The target is an anti-sigma factor antagonist from an Ignavibacteria bacterium.

Target sequence: MTENEQITERLVDETLIVALSGQFTGGEESEAFQTVLQRALVNGSKTVVVDLERVAYINSSFIGGLLAAHTSISRKGGAIVLCNVPEALQQILHVTRLDNVFDSYSSVDEALDAHNNDQ

Starting minibinder sequence: SPGEEYIFDFVINGKKFRMIIKDPLKGILEFELPENLTQEERIKIAILAMKKFNEFLEEYLKALQ

In silico complex, binder last:
């Protein structure tokens, strides 16, 4: 909606699926992603699934932005989860213990099953 | 070349950590982290590691052409 080439959104029940593609380097595309997360917070989405399957690059500030958004959404009883996390990022999150902050799944369908079945 | 490892050393708050890239294309990494890291330091490590891996991978892919 805001960036049709790099960010797509679709709503499945109360879960927002945000698919990212291309490079996220701190420019307008990164601001658009933060706007999507803020809108999800305001609208009270229970779960935001961030799909990284088509991401080519995530800059260093992206991790901080996800952590901030996760904290805010969690305070309202929601969650940010990741799927299709690139192997290097997953290992970085694991060794730094940040994987305890973000649940991650190998596919969007697995993320949906895990969070829709918890209700 | 097969079996080659690429080693990067970093310093954060006077603490040294090491990232070892074992397979750049598959994203296989190893780390040597100091003890007693705060969560803020863990976040800084993750940010630096991701930045360095991305920079290395870009150069690595160019060298393959």
């Amino acid at each position: 909606m805001t960036e049709n080439e790099q960010i797509t959104e679709r709503l499945v029940d109360e879960t927002l699926i945000v698919a990212l593609s291309g490079q996220f380097t701190g420019g307008e595309e990164s601001e658009a992603f933060q706007t999507v997360l803020q809108r999800a917070l305001v609208n009270g989405s229970k779960t935001v699934v961030v799909d990284l399957e088509r991401v080519a690059y995530i800059n260093s500030s992206f991790i901080g932005g996800l952590l901030a958004a996760h904290t805010s959404i969690s305070r309202k009883g929601g969650a940010i989860v990741l799927c299709n996390v690139p192997e290097a990022l997953q290992q970085i999150l694991h060794v730094t213990r940040l994987d305890n902050v973000f649940d991650s799944y190998s596919s969007v369908d697995e993320a949906l099953d895990a969070h829709n079945n918890d209700q | 070349s097969p079996g080659e490892e690429y080693i990067f050393d970093f310093v954060i708050n006077g603490k040294k950590f090491r990232m070892i890239i074992k397979d750049p294309l598959k994203g296989i990494l190893e780390f040597e982290l100091p003890e007693n890291l705060t969560q803020e330091e863990r976040i800084k490590i993750a940010i630096l590691a991701m930045k360095k891996f991305n920079e290395f991978l870009e150069e690595y892919l160019k060298a393959l052409q």

Every structure and binding outcome here was predicted by computation, and none was measured.

## Mutant 1: Ile47Val/Lys51Arg/Phe53Gly

On the binder's helix, Ile47 packed against the target's Ser60, Lys51 grazed the same serine, and Phe53 rested on the target's Ala88. The mutant was predicted to bind worse than the starting design, which remained the parent sequence. No reliable bound structure emerged. Glycine removes the aromatic ring and tends to destabilize helices, making it a plausible culprit among the three.

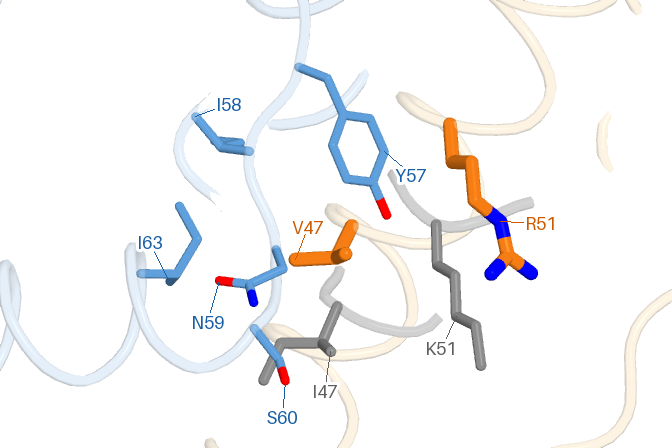
Ile47Val and Lys51Arg near target residues Tyr57 to Ser60 and Ile63, with old side chains in gray, new ones in orange and target residues in blue. In every panel, a dashed line is a polar contact in that particular model; a bond that most other predictions lack is treated as absent in the text.

## Mutant 2: Arg42Tyr/Ala46Tyr/Ile47Thr

The binder's Arg42 lay against the target's Thr96, near the like-charged Arg97. Ala46 touched the target's Ile63 and Thr96, and Ile47 its Ser60. This combination was predicted to be severely damaging, and the model could not place the binder with confidence. A tyrosine may simply be too large for the space that Ala46 occupied.

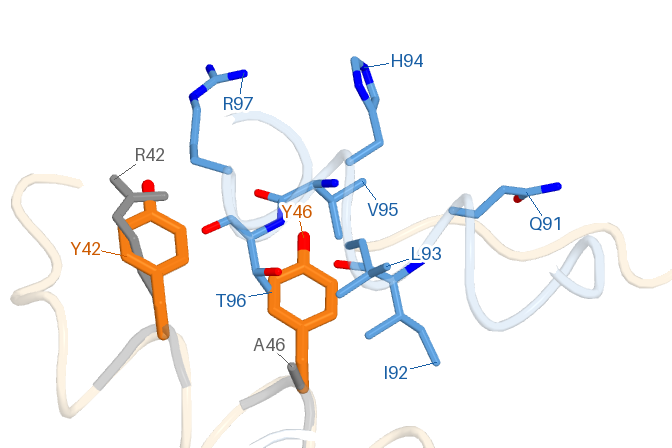
Ala46Tyr and Arg42Tyr laid onto the parent's pose, beside target residues Gln91 to Arg97.

## Mutant 3: Ile28Met/Met50Tyr/Asn54Asp

Ile28, on a binder strand, only brushed the target's Glu87 and Gln91. On the helix, Met50 packed against the target's Leu89 and Ile92, while Asn54 touched its Tyr57 and hydrogen-bonded to its Ile58 backbone. Predicted binding was improved, and this became the parent sequence.

Tyr50 kept methionine's contacts, added the target's Ile58, Asn59, Ser60 and Ile63, and hydrogen-bonded to the Ile58 backbone. Asp54 formed a hydrogen bond with the target's Tyr57, while Met28 stayed peripheral. Elsewhere, the binder's Arg42 gained a hydrogen bond to the target's Thr96 backbone, and Ile47 shifted from the target's Ser60 to Gly64. The ring's broad reach seems the likeliest benefit, though it was not tested alone.

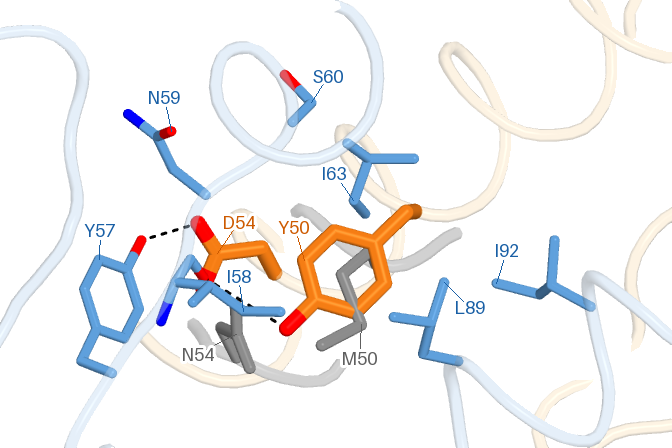
Met50Tyr and Asn54Asp with target residues Tyr57 to Ser60, Ile63, Leu89 and Ile92.

## Mutant 4: Leu33Phe/Tyr50Met

Leu33, in a binder loop, touched the target's Val95, and Tyr50 stretched from the target's Ile58 loop to its Ile92. The pair was predicted to bind far worse, with no trustworthy pose. Restoring methionine presumably gave up the ring's extra packing. The starting design had docked with methionine, however, so the bulkier Phe33 may have shared the blame.

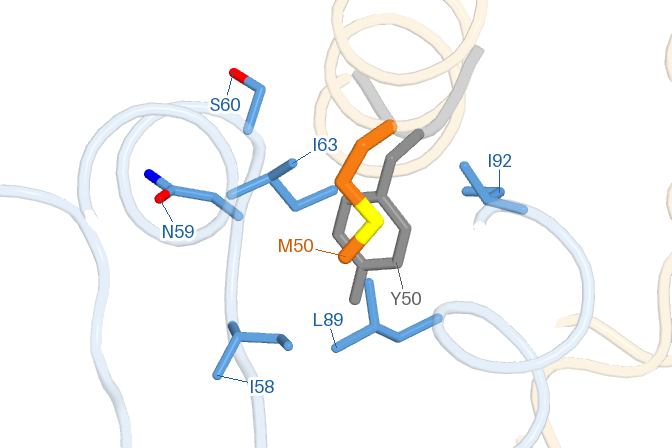
Tyr50Met among target residues Ile58 to Ser60, Ile63, Leu89 and Ile92.

## Mutant 5: Phe31Trp/Arg42Thr/Ala46Gly

Phe31, on the binder's strand, covered the target's Ile92 and Val95. Arg42 contacted the target's Thr96 and Arg97, and Ala46 also touched Thr96. Predicted binding was sharply reduced, and the bound arrangement was uncertain. Tryptophan could have crowded the target's helix, while threonine and glycine could have loosened the binder's helix and its packing.

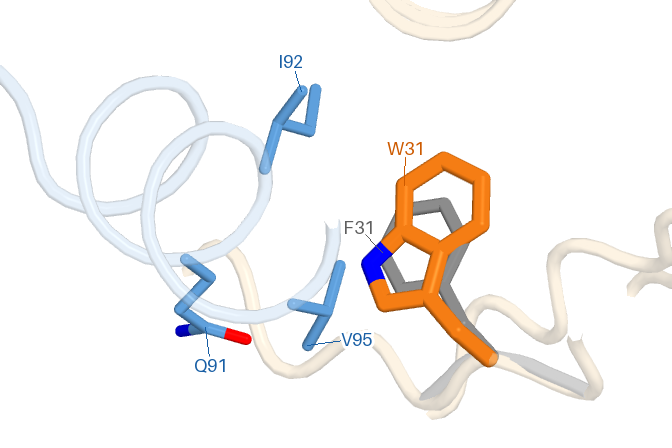
Phe31Trp laid onto the parent's pose, next to the target's Gln91, Ile92 and Val95.

## Mutant 6: Met28Leu/Ala46Arg/Tyr50Phe

The binder's Met28 skimmed the target's Gln91, Ala46 sat against its Thr96, and Tyr50 hydrogen-bonded to its Ile58 backbone. These mutations were predicted to be highly damaging, leaving no credible complex. Arginine would bring a long, charged side chain into largely nonpolar surroundings. Phenylalanine also lacks tyrosine's hydroxyl, but the two effects could not be separated.

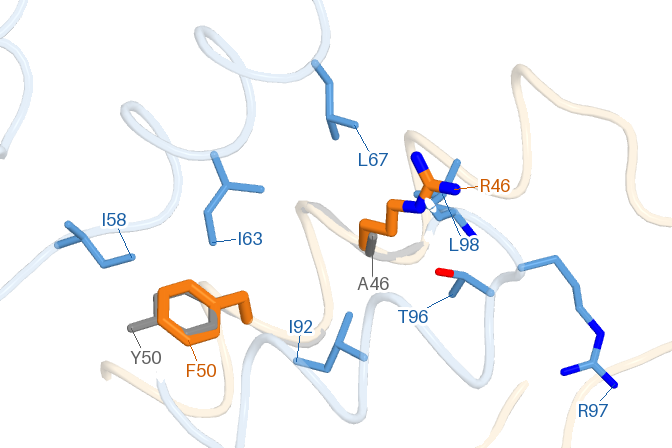
Tyr50Phe and Ala46Arg laid onto the parent's pose, with target residues including Ile58, Ile63, Leu67, Ile92 and Thr96.

## Mutant 7: Met28Val/Ala46Val

Met28 made only a glancing contact with the target's Gln91, and Ala46 reached just the target's Thr96. Here predicted binding was stronger, and both mutations entered the parent sequence.

Val46 packed against the target's Leu67, Ile92, Leu93 and Thr96, suggesting that its extra methyl groups filled a hydrophobic hollow that alanine had left partly empty. Val28 remained marginal, and the binder's Leu33 picked up the target's Thr96. Tyr50 lost its hydrogen bond to the target's backbone, so that bond was apparently dispensable.

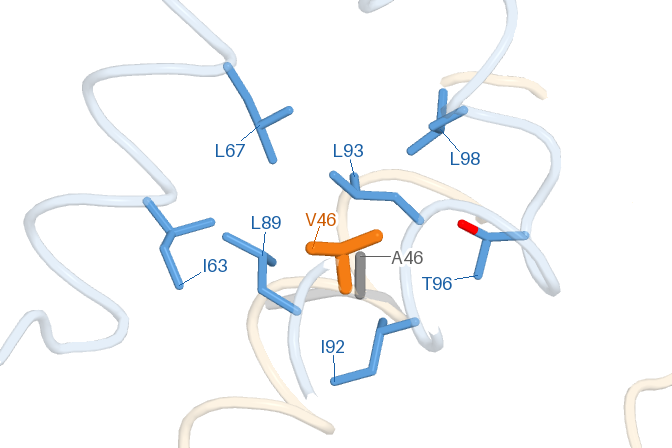
Ala46Val among target residues including Leu67, Ile92, Leu93 and Thr96.

## Mutant 8: Gly27Asp/Ala49Arg/Asp54Phe

The backbone of the binder's Gly27 hydrogen-bonded to the target's Gln91, Ala49 packed on its Ile92, and Asp54 hydrogen-bonded to its Tyr57. The mutant was predicted to bind much worse and could not be docked confidently. Arginine probably fitted poorly against the nonpolar isoleucine. Phenylalanine could not replace aspartate's hydrogen bond, and losing glycine may have strained the strand.

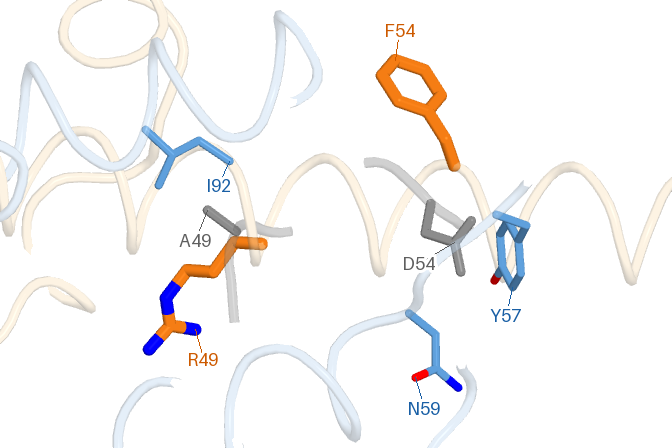
Asp54Phe and Ala49Arg laid onto the parent's pose, near the target's Tyr57, Asn59 and Ile92.

## Mutant 9: Gln39Ala/Arg42Val

On the binder's helix, Gln39 scarcely reached the target's Leu98, while Arg42 packed on its Thr96 and Leu98, close to Arg97. Predicted binding was much weaker, with no dependable pose. Since Gln39 made so little contact, suspicion fell on Arg42Val. Arginine's long hydrocarbon stem may have offered packing that outweighed the nearby like charge.

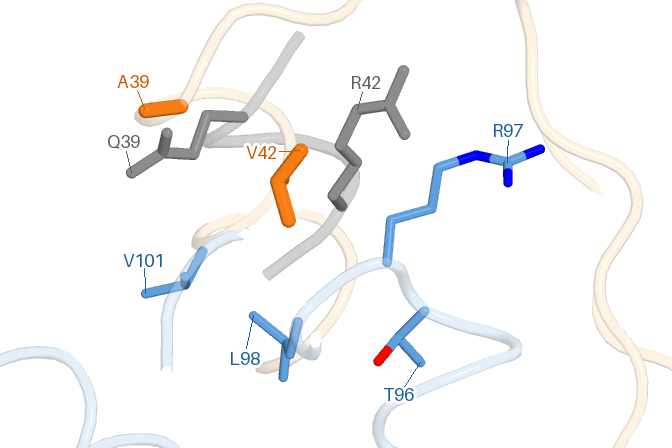
Arg42Val and Gln39Ala beside the target's Thr96, Arg97, Leu98 and Val101.

## Mutant 10: Leu33Phe/Arg42Ser/Lys51Arg

The binder's Leu33 lay on the target's Val95 and Thr96, Arg42 on its Thr96 and Leu98, and Lys51 on its Ser60. Together the mutations were predicted to be very damaging, and no clear binding mode appeared. All three positions had been changed in earlier unfavorable mutants, leaving the cause ambiguous.

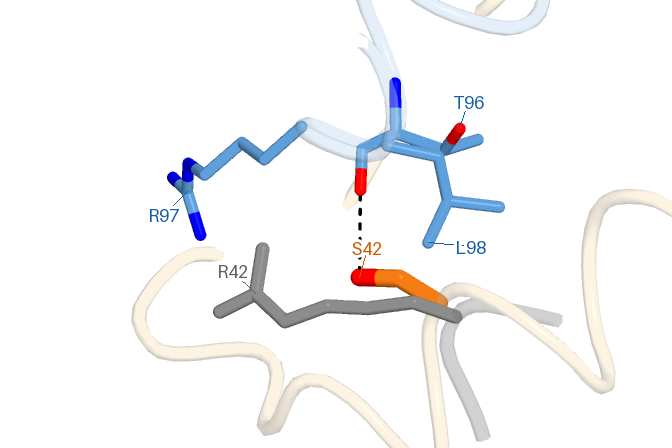
Arg42Ser next to the target's Thr96, Arg97 and Leu98.

## Mutant 11: Val28Ile/Ile43Leu/Phe53Tyr

The binder's Val28 grazed the target's Gln91, Ile43 packed on its Leu67, and Phe53 on its Ala88. This set was predicted to be advantageous and became the parent sequence.

Leu43 touched the target's Leu98 as well as Leu67, regaining a contact seen in the starting design. Tyr53 stayed on the target's Ala88, and the restored Ile28 brushed its Glu87 and Gln91. Leucine may have fitted the hydrophobic patch better, and it favors helices more than isoleucine does, but such small contact changes did not settle which mutation helped.

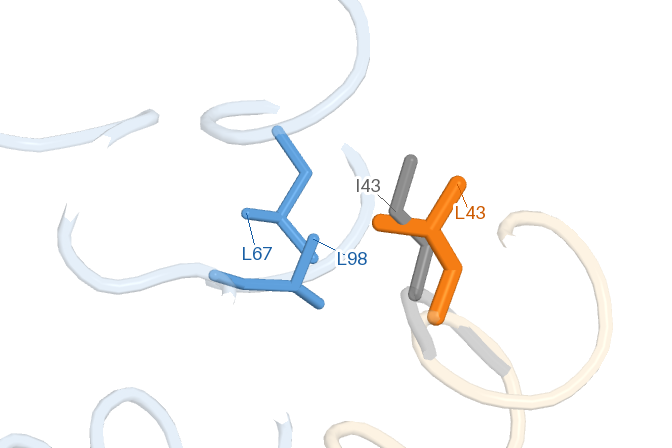
Ile43Leu with the target's Leu67 and Leu98.

## Mutant 12: Arg42Leu/Val46Leu/Ile47Arg

The binder's Arg42 rested on the target's Thr96 and Leu98, Val46 sat in the hollow by its Leu67 and Ile92, and Ile47 covered its Gly64. Predicted binding was greatly reduced, and the complex was poorly defined. Leucine may have overfilled the space that suited valine, though losing Arg42 or placing a charge against the target's helix could also account for it.

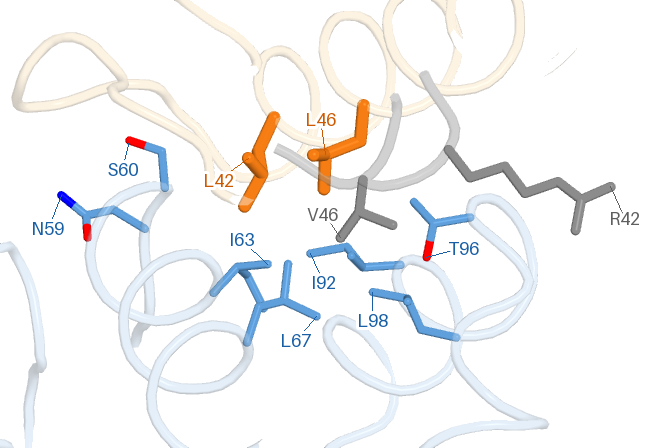
Val46Leu and Arg42Leu near target residues including Ile63, Leu67, Ile92, Thr96 and Leu98.

## Mutant 13: Arg42Leu/Lys51Glu

Arg42 packed beside the target's positively charged Arg97, and Lys51 touched the target's Ser60. The double mutant was predicted to bind far worse, without a convincing pose. Removing the like-charge pairing evidently did not compensate for what was lost. That might have been arginine's reach, lysine's charge or both.

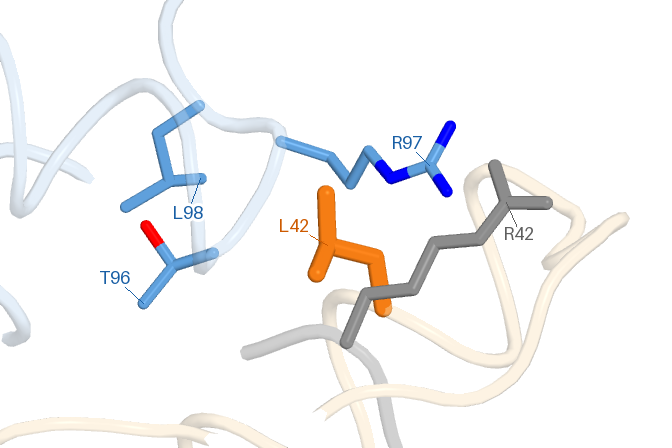
Arg42Leu beside the target's Thr96, Arg97 and Leu98.

## Mutant 14: Phe31Met/Arg42His/Lys51Tyr

The binder's Phe31 lay across the target's Ile92 and Val95, Arg42 against its Thr96 and Leu98, and Lys51 against its Ser60. Predicted binding fell steeply, and the binder's placement was unreliable. Methionine lacks phenylalanine's flat packing surface, and the two new rings may have been poor substitutes for long, flexible side chains.

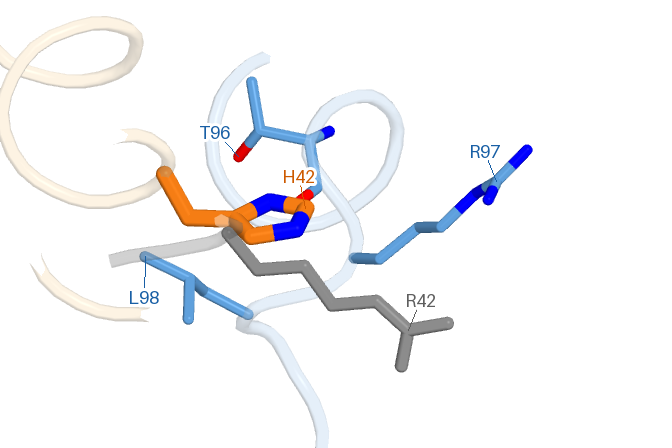
Arg42His near the target's Thr96, Arg97 and Leu98.

## Mutant 15: Leu29Val/Phe31Leu/Glu58Lys

On the binder's strand, Leu29 packed on the target's Ala88 and Ile92 and made a backbone hydrogen bond to its Gln91, while Phe31 covered the target's Ile92 and Val95. The binder's Glu58 had no consistent contact. Predicted binding was weaker, so the parent sequence stayed.

Val29 kept the hydrogen bond and the target's Ile92 but lost Ala88, and Leu31 retained phenylalanine's partners. Lys58 packed on and hydrogen-bonded to the target's Tyr57. The binder's Gly27 also gained a backbone hydrogen bond with the target's Ala88, and Ile47 reached the target's Leu67. Thinner packing from the smaller strand residues may have outweighed these additions.

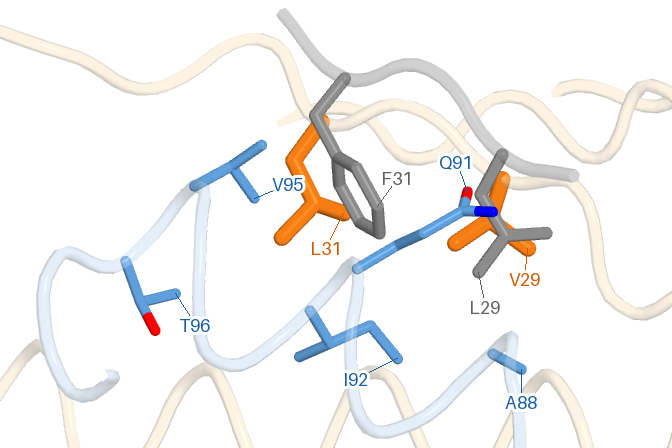
Leu29Val and Phe31Leu against the target's Ala88, Gln91, Ile92, Val95 and Thr96.

## Mutant 16: Phe31Met/Tyr50Asp/Asp54Met

The binder's Phe31 and Tyr50 both touched the target's Ile92, with Tyr50 also reaching its Ile58, Asn59, Ile63 and Leu89. Asp54 hydrogen-bonded to the target's Tyr57. The trio was predicted to be severely damaging, and no confident structure resulted. Aspartate at position 50 would put a charge among hydrophobic residues, a likely cost on top of losing two rings and a hydrogen bond.

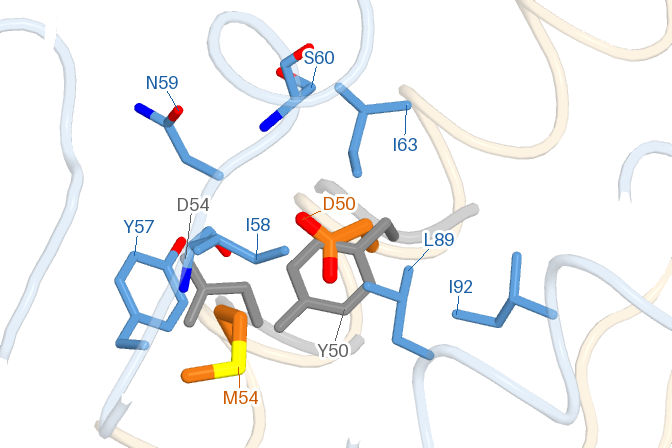
Tyr50Asp and Asp54Met with target residues Tyr57 to Ser60, Ile63, Leu89 and Ile92.

## Mutant 17: Leu33Ser/Leu43Phe/Tyr50Leu

The binder's Leu33 touched the target's Val95 and Thr96, Leu43 its Leu67 and Leu98, and Tyr50 the surface from its Ile58 to Ile92. This mutant was predicted to bind much worse, with its position on the target unresolved. Serine and leucine probably covered less than the residues they replaced, while phenylalanine may have crowded position 43.

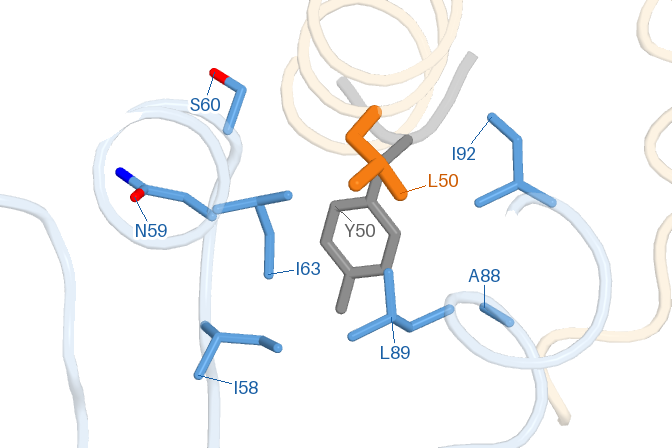
Tyr50Leu near target residues Ile58 to Ser60, Ile63, Ala88, Leu89 and Ile92.

## Mutant 18: Arg42Ser/Ile47Gln

The binder's Arg42 packed on the target's Thr96 and Leu98, and Ile47 on its Gly64. Predicted binding was far weaker. Ser42 still touched both of arginine's partners and hydrogen-bonded to the target's Thr96 backbone. Gln47 left the target's Gly64 and only grazed Ser60, and the binder's Leu33 lost the target's Thr96. Reduced nonpolar packing likely contributed, though the contacts did not fully explain so large a drop.

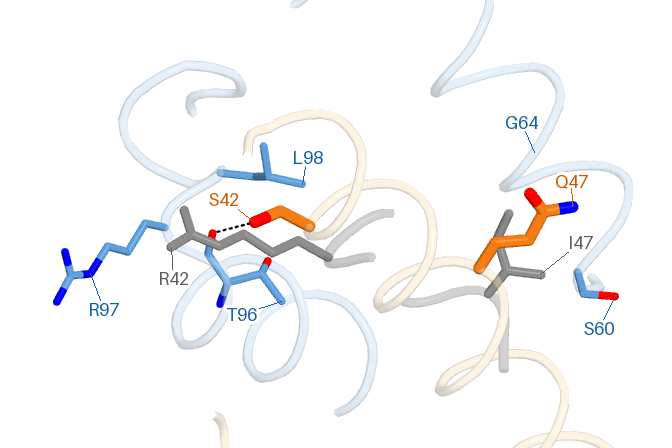
Arg42Ser and Ile47Gln with the target's Ser60, Gly64 and Thr96 to Leu98.

## What this target wants

The best design was mutant 11, which had a confidently modelled interface and was predicted to bind far better than the starting design. It differed from the start by Ile43Leu/Ala46Val/Met50Tyr/Phe53Tyr/Asn54Asp.

Final sequence: SPGEEYIFDFVINGKKFRMIIKDPLKGILEFELPENLTQEERLKIVILAYKKYDEFLEEYLKALQ

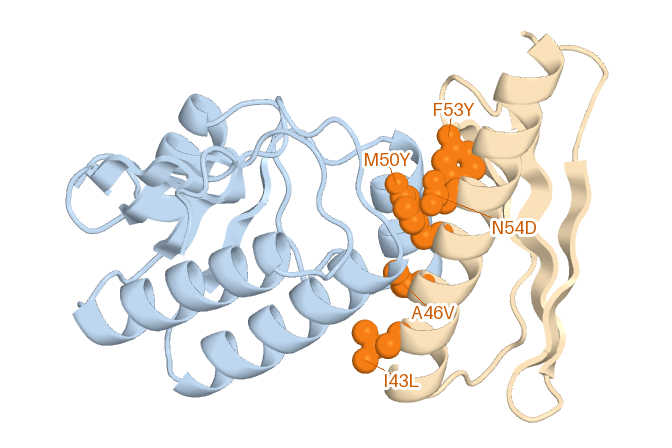
The final complex, with the target in pale blue, the binder in pale orange and side chains that differ from the start as orange spheres.

The predictions favor closely fitted hydrophobic packing around the target's Ile92 and Thr96. On the binder's helix, that means a valine-sized residue at 46, tyrosine at 50 reaching the target's Ile58 loop, leucine at 43 against its Leu67 and Leu98, isoleucine at 47 over its Gly64, and a small alanine at 49. From the binder's strand and loop, Leu29, Phe31 and Leu33 cover the target's helix from Ala88 to Thr96, with a backbone hydrogen bond to its Gln91.

Around the edges, the predictions favor an aromatic residue at binder position 53, aspartate at 54 to pair with the target's Tyr57, and keeping Lys51 and Arg42. Every mutant that replaced Arg42 was predicted to bind far worse, despite the target's neighboring Arg97. Binder position 28 made little contact and accepted isoleucine, methionine or valine.

The predictions argue against charges at binder positions 46, 47, 49 and 50, anything larger than valine at 46, glycine within the helix, and smaller side chains on the strand. Because every mutant combined mutations, these preferences are inferences, and a new hydrogen bond did not by itself signal stronger predicted binding.